# A Nanobody Against the Periplasmic Component of a Bacterial Mercuric Transport Protein

Target, mercuric transport protein periplasmic component: MKTLALMSLFVLTSLNALAAPKTVTLEVPTMNCVTCPFTVEKALQKVDGVSKAEVTFKTKLAVVTFDDEKSTVKALTEATTNAGYPSTLKE

Starting nanobody, numbered sequentially along the chain: QVQLVESGGGLVRTGGSLRLSCAASGSLSDYFAVKWYRQAPGLQREWIATIWIDGDTFYASSVEGRFTGSRENEETVYLYLNNLEPEDTAVYYCEVFDAETGESYWGQGTQVTVSS

Modelled complex:
Amino acid sequence: MKTLALMSLFVLTSLNALAAPKTVTLEVPTMNCVTCPFTVEKALQKVDGVSKAEVTFKTKLAVVTFDDEKSTVKALTEATTNAGYPSTLKE
Amino acid sequence: QVQLVESGGGLVRTGGSLRLSCAASGSLSDYFAVKWYRQAPGLQREWIATIWIDGDTFYASSVEGRFTGSRENEETVYLYLNNLEPEDTAVYYCEVFDAETGESYWGQGTQVTVSS
């Protein structure tokens, strides 16, 4: 009478890593004009790998979807800063 | 709130061309951009073009040089699809985003089918 120790060979197959784009939210507190979101959104969408940038005046937020193999959060915040609108990652 | 209707899709051979239109129930100049997306069966929706209110246009690398967007008037934008390939087969959507409220408005889509 022995408990059968099943020696499970763990084959770690990570085939669930489809290359999905990443989405981050940036705070852009200096957007104080009705056309500010246009400038911020356009600056973000110029960044290589950005597929969506939704910038909302009421919330002062930029929701950015991008390919993290082509770009980084630093590149996104630099883009808004260079356009005159410093931003920070919203955790 | 605006309603969008895409049209101009259809069946075309490889190498063919189509003109899609996005017709709005109100003025598109209330929005900073009209964006085009497509969705092939079993895939995520893919951004392909942005037509900005100032007339500038941005394209995804997958369509750059083949697709051209333009504003016809305050209520209509076009997307010209040239040199079509079977991989371009998808439902094509236009979208606007209201930067004041954070709301998106989408059309119902128009089917493009490219046969070999």

All structures and outcomes here were computed by a prediction model, and none was measured in a laboratory.

## 1. F97A

The first candidate carried F97A in the binder's CDR3, and the predicted result was a large setback. Phe97 had rested against Glu54 and Val55 on a target strand. With alanine there, the model could not place the binder reliably, suggesting that a methyl group covered too little of the strand. The starting nanobody remained the template, the best design so far.

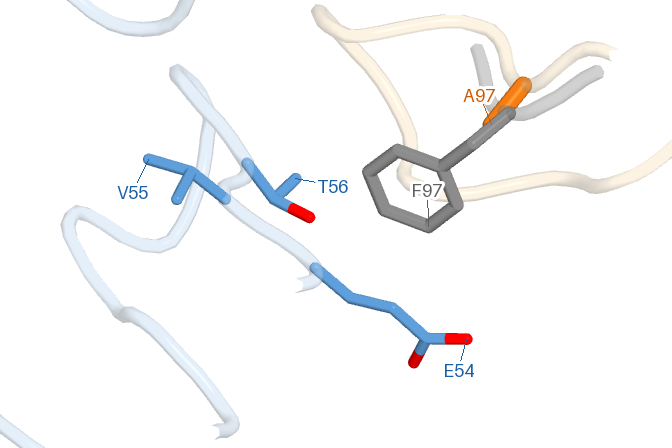
F97A beside target Glu54, Val55 and Thr56, with the old side chain gray, the new one orange and target residues blue. Only one of the repeated predictions is pictured each time, with dashes for its possible hydrogen bonds; the text counts only contacts that most of the models share.

## 2. F32L+F97Y

Predicted binding, given F32L in CDR1 and F97Y in CDR3, dropped sharply. The binder's Phe32 had lain against Pro37 and Phe38 of a target helix. The candidate removed that ring and added a hydroxyl to the ring at 97. No dependable complex emerged, and the loss could not be assigned to either mutation.

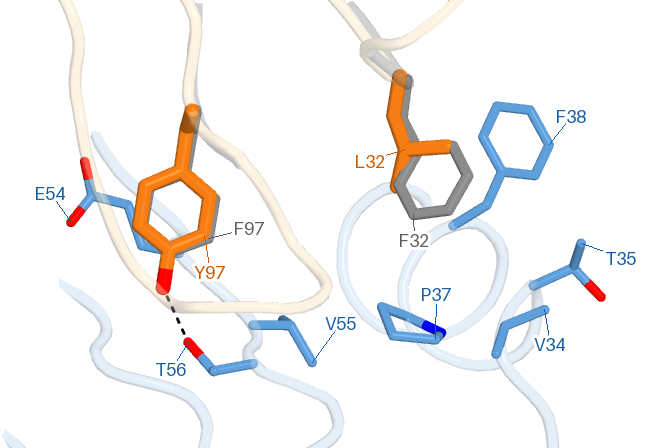
F32L+F97Y with target Pro37, Phe38, Glu54 and Val55.

## 3. W52E

Variant W52E, altered in CDR2, behaved in the model as a severely compromised binder. Trp52 had spanned Phe38, Glu41, Lys42 and Gln45 along the target helix, and without it the binding position became uncertain. Glutamate probably lacked the indole's broad surface, and its charge may have been unwelcome near Glu41.

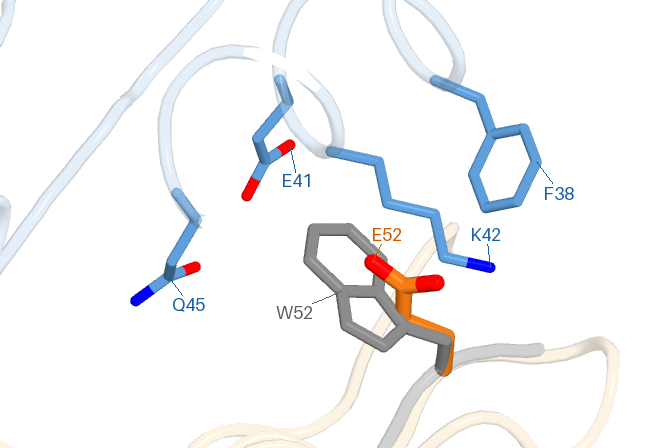
W52E laid onto the earlier design's pose, with target Phe38, Glu41, Lys42 and Gln45.

## 4. A99Y

For A99Y in CDR3, the prediction was a setback. Ala99 had touched the target's Pro37 and formed a main-chain hydrogen bond with its Phe57. Tyrosine preserved both and also leaned on Phe57, so the contacts did not explain the decline. Alanine was retained.

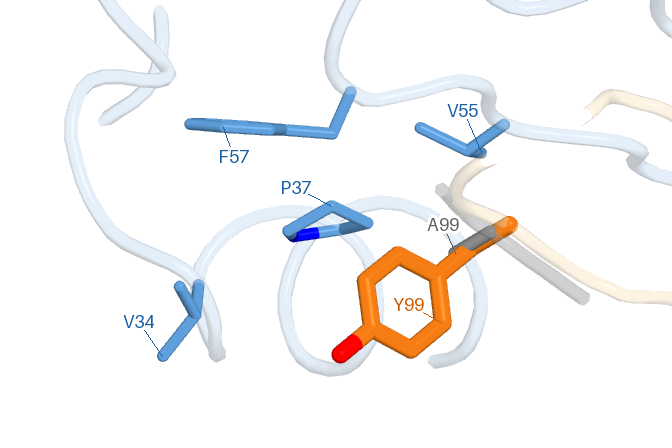
A99Y with target Val34, Pro37, Val55 and Phe57.

## 5. D30V+E100F

With D30V in CDR1 and E100F in CDR3, predicted binding rose. Position 30 made no lasting target contact as either residue. Glu100 had only grazed the target's Thr56 and Lys58, whereas Phe100 settled against Val34 and Phe57. Covering this nonpolar patch was a plausible source of the gain, although neither mutation was tested alone. Both entered the template.

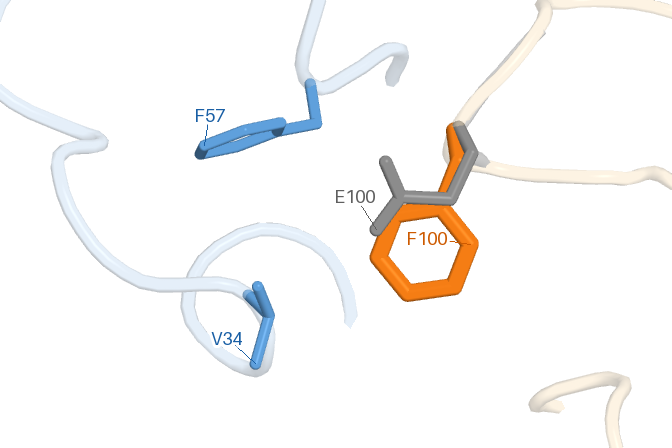
E100F with target Val34 and Phe57.

## 6. D56F

The CDR2 variant D56F was modelled as a much poorer binder. Asp56 had lain against the target's Lys42 and formed a salt bridge with it, but phenylalanine hardly reached the lysine. The binder's Trp47 also lost contact with target Gln45, and its Phe58 with Lys42. The charge pair apparently helped to seat this region against the helix.

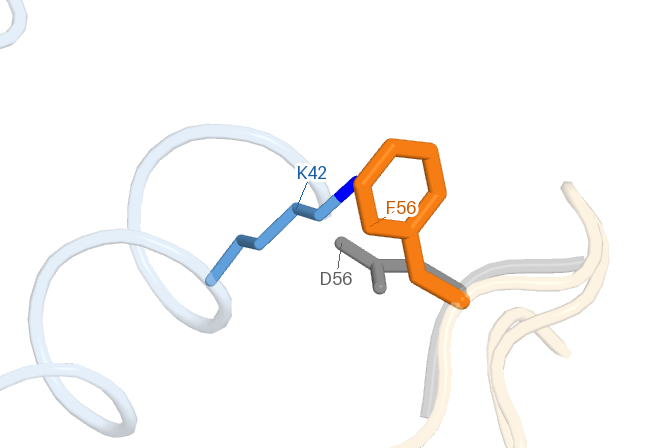
D56F with target Lys42.

## 7. D54M

D54M, also in CDR2, amounted to a large predicted setback. Asp54 had touched the target's Phe38 and supplied another salt bridge to Lys42. Methionine, nonpolar and uncharged, yielded no trustworthy complex. Together with the previous candidate, this suggested that the lysine was best met by both aspartates.

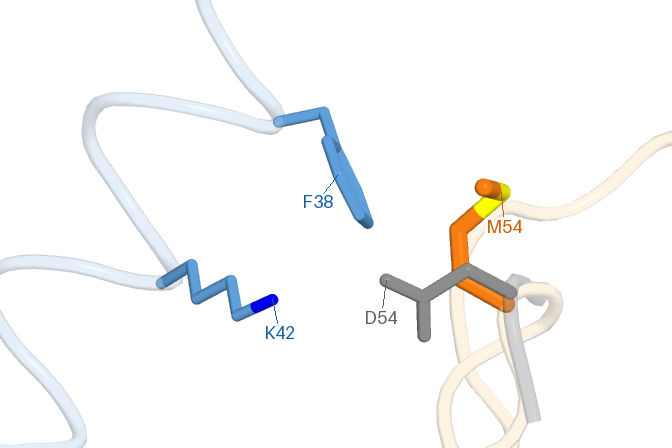
D54M with target Phe38 and Lys42.

## 8. T57I

Binding was predicted to rise with T57I in CDR2. Neither threonine nor isoleucine made a persistent target contact, so the contacts offered no explanation. An indirect effect on the neighboring Asp56 and Phe58 of the binder was conceivable. Ile57 joined Val30 and Phe100 in the template.

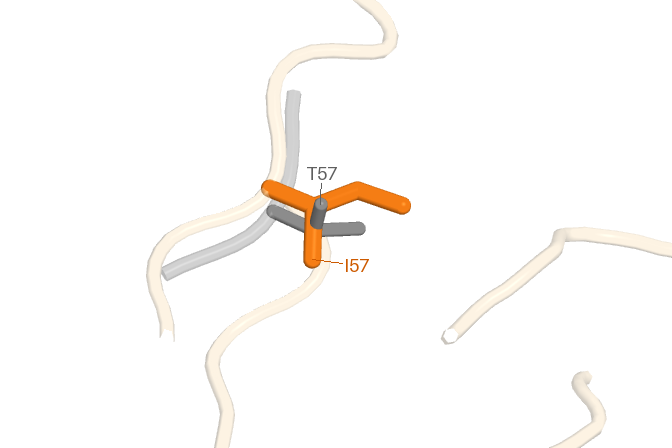
T57I, with no target residue close enough to be drawn.

## 9. F32N+A99W

Variant F32N+A99W, changed in CDR1 and CDR3, behaved as a compromised binder in the prediction. Asn32 kept contact with the target's Phe38 but lost Pro37. Trp99 preserved the interactions of alanine and added packing against target Val34 and Phe57. The extra contact brought no net benefit, and the share of each mutation remained unknown.

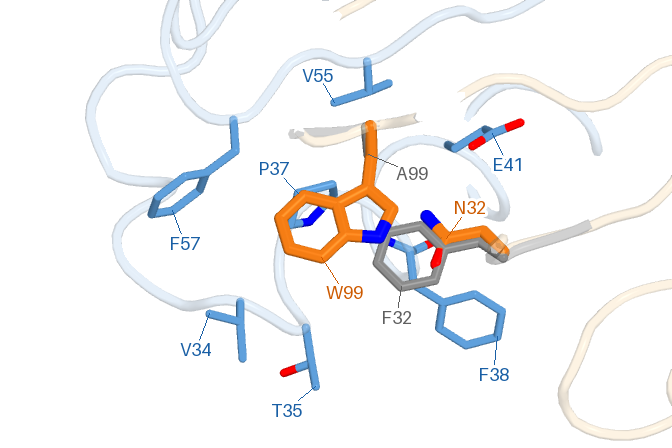
F32N+A99W with target Val34, Pro37, Phe38 and Phe57.

## 10. K35N+A99Y

Combining K35N in CDR1 with A99Y in CDR3 gave a major computed setback. Lys35 had formed a salt bridge with the target's Glu41 and a hydrogen bond to the backbone of Ala53, linking helix and strand. Asparagine has neither the reach nor the charge of lysine, and the candidate could not be placed with confidence. A99Y alone had cost less on an earlier template, which cast suspicion on K35N without isolating it.

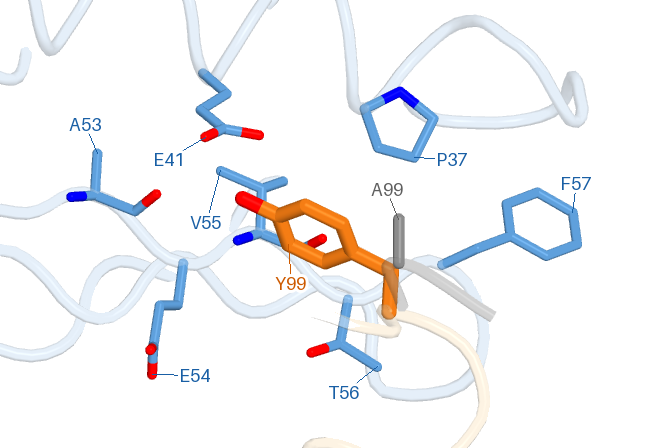
A99Y laid onto the earlier design's pose, with target Pro37, Glu41, Ala53 and Phe57.

## 11. E95L+F97N

Expected binding fell with E95L+F97N, both in CDR3. Leu95 removed a negative charge near the target's Glu54 but made no stable contact itself. Asn97 merely brushed Glu54 and lost Val55, while the binder's Phe100 gained a main-chain hydrogen bond with target Lys58. The lost ring may have outweighed any relief from repulsion.

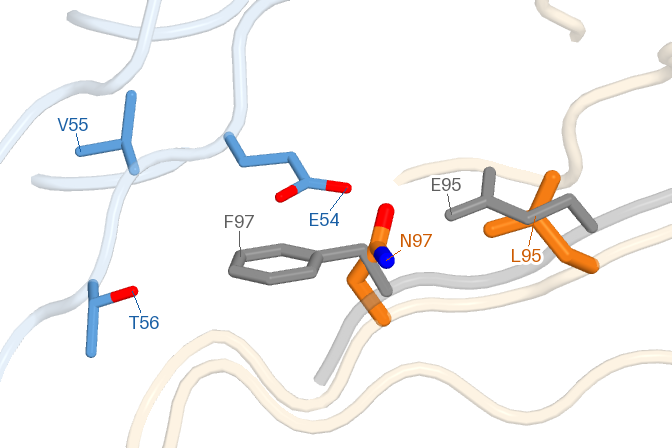
E95L+F97N with target Glu54, Val55 and Thr56.

## 12. F32H

Variant F32H emerged from the model as a weaker binder. Histidine still lay against the target's Pro37 and Phe38, although a hydrogen bond from binder Thr50 to target Gln45 disappeared. The smaller, more polar ring probably suited this hydrophobic surface less well than phenylalanine.

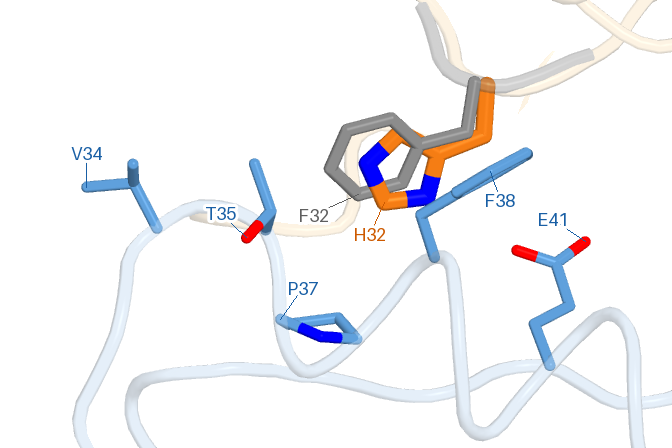
F32H with target Pro37, Phe38 and Glu41.

## 13. F32I

The computed verdict on F32I was a large setback. Isoleucine kept the target's Phe38 but exchanged contact with Pro37 for contact with Glu41. Since isoleucine is nonpolar, hydrophobicity alone seemed insufficient here. A flat ring probably fitted the proline and phenylalanine better than a branched chain.

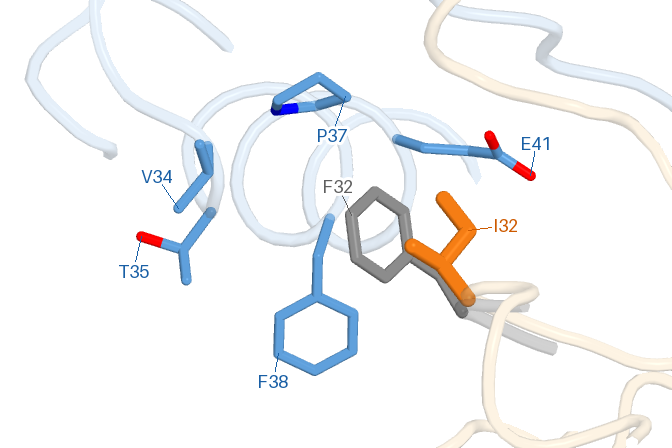
F32I with target Pro37, Phe38 and Glu41.

## 14. A99L

Given A99L, predicted binding dropped steeply. The model found no reliable arrangement in which leucine replaced alanine beside the target's Pro37. Every candidate with a larger residue at 99 had now fared worse, perhaps because the main-chain bond to target Phe57 required a close approach. Size alone did not explain why leucine cost more than tyrosine.

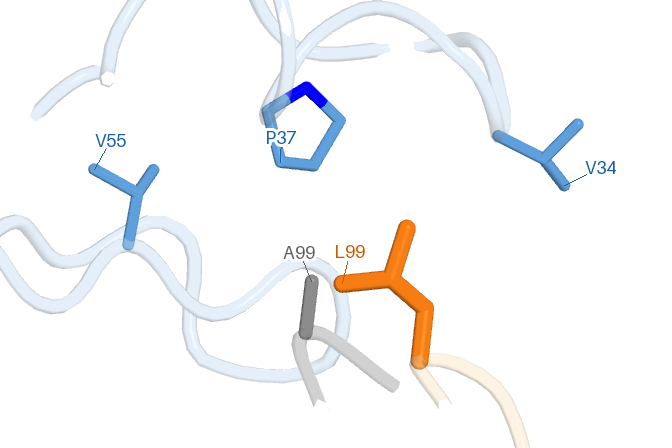
A99L with target Val34, Pro37 and Val55.

## 15. F97L+S104D

The CDR3 variant F97L+S104D was predicted to be a poorer binder. Leu97 retained the target's Glu54 but lost Val55. Ser104 had hydrogen-bonded to Glu54, whereas Asp104 brought a like charge near it and formed a salt bridge with target Lys52.

The binder's Glu95 also paired with Lys52 and no longer lay close to Glu54. In the framework, Tyr37 gained a hydrogen bond to the backbone of target Ser51, and Gln44 met target Pro21, while the bond from binder Thr50 to Gln45 was lost. The template stayed unchanged.

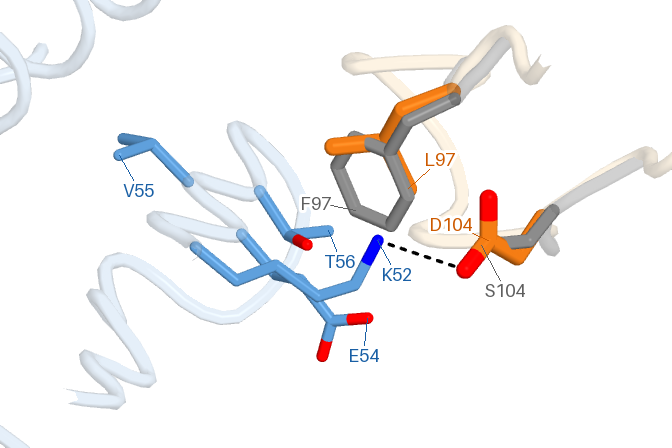
F97L+S104D with target Lys52, Glu54, Val55 and Thr56.

## 16. F100Y

F100Y in CDR3 was, by prediction, a neutral change. Tyrosine kept contact with the target's Phe57 and traded Val34 for Lys58. The shared aromatic contact with Phe57 may have been what mattered, and the template retained phenylalanine.

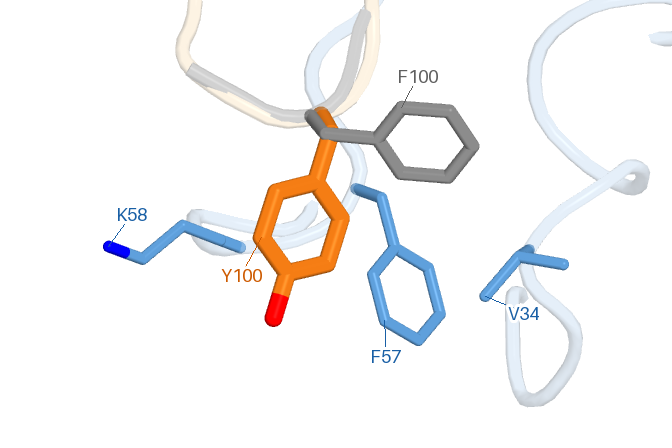
F100Y with target Val34, Phe57 and Lys58.

## 17. F97L

With F97L alone, modelled binding fell sharply. Leucine again touched the target's Glu54 but missed Val55, and a new main-chain hydrogen bond from binder Phe100 to target Lys58 did not compensate. The ring's wider coverage of the strand appeared important. Candidate 15 had lost less on the same template, implying that S104D partly offset the damage, possibly through Lys52.

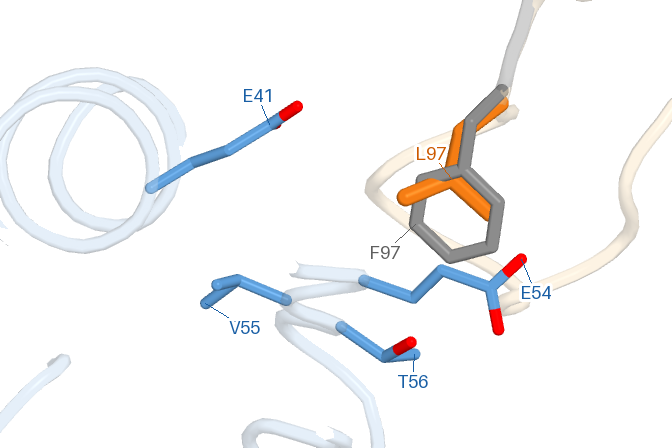
F97L with target Glu54, Val55 and Thr56.

## 18. E95K

Variant E95K, a charge reversal in CDR3, behaved in the model as an improved binder. Glu95 had sat near the target's like-charged Glu54, and Lys95 formed a salt bridge with it. Turning repulsion into attraction probably accounted for the gain, which came despite loss of the hydrogen bond from binder Thr50 to target Gln45. The mutation was kept.

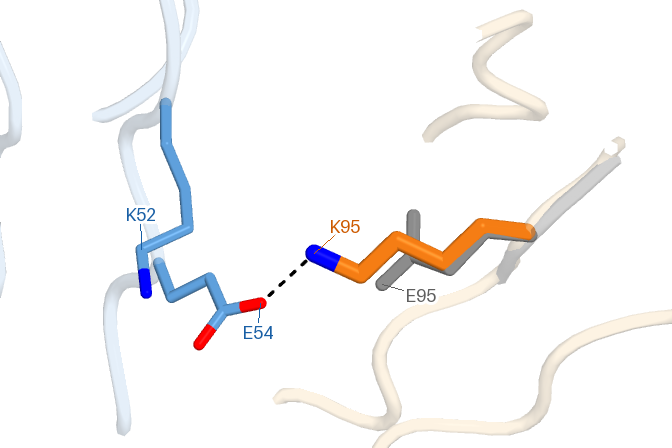
E95K with target Lys52 and Glu54.

## The resulting design and the target's preferences

The best design overall carried D30V+T57I+E95K+E100F. It had a confidently modelled interface and was predicted to bind far better than the starting nanobody.

Final sequence: QVQLVESGGGLVRTGGSLRLSCAASGSLSVYFAVKWYRQAPGLQREWIATIWIDGDIFYASSVEGRFTGSRENEETVYLYLNNLEPEDTAVYYCKVFDAFTGESYWGQGTQVTVSS

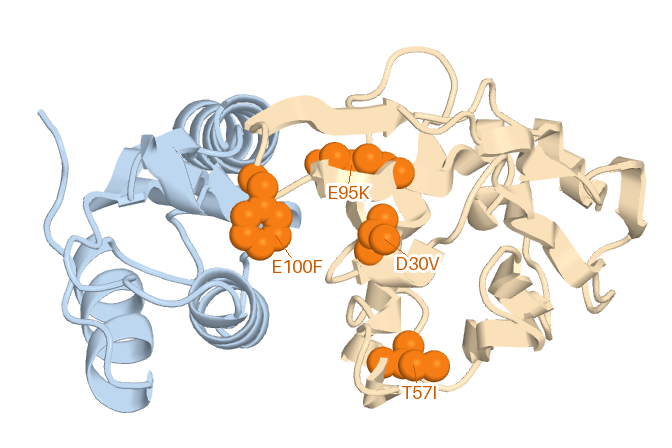
The final complex, with the target pale blue, the binder pale orange and side chains that differ from the start shown as orange spheres.

The predictions favored broad aromatic side chains on the target's nonpolar surfaces: binder Phe32 against Pro37 and Phe38, Trp52 along the helix, and Phe97 over Glu54 and Val55. Either phenylalanine or tyrosine served at position 100, beside target Phe57. The binder's Trp47, Ile53 and Phe58 added packing on the helix but were never varied.

Among charged residues, the predictions favored complementary pairs, with binder Asp54 and Asp56 facing target Lys42 and binder Lys95 facing target Glu54. Lys35 paired with target Glu41, although its contribution was never isolated. Away from the target, Ile57 helped for reasons that remained unclear, and Val30 had no demonstrated role of its own.

The changes to avoid, according to the model, were replacing the rings at 32, 52 or 97, exchanging either CDR2 aspartate for a nonpolar residue, keeping an acid at 95 beside target Glu54, and enlarging Ala99, even when the larger side chain added contacts.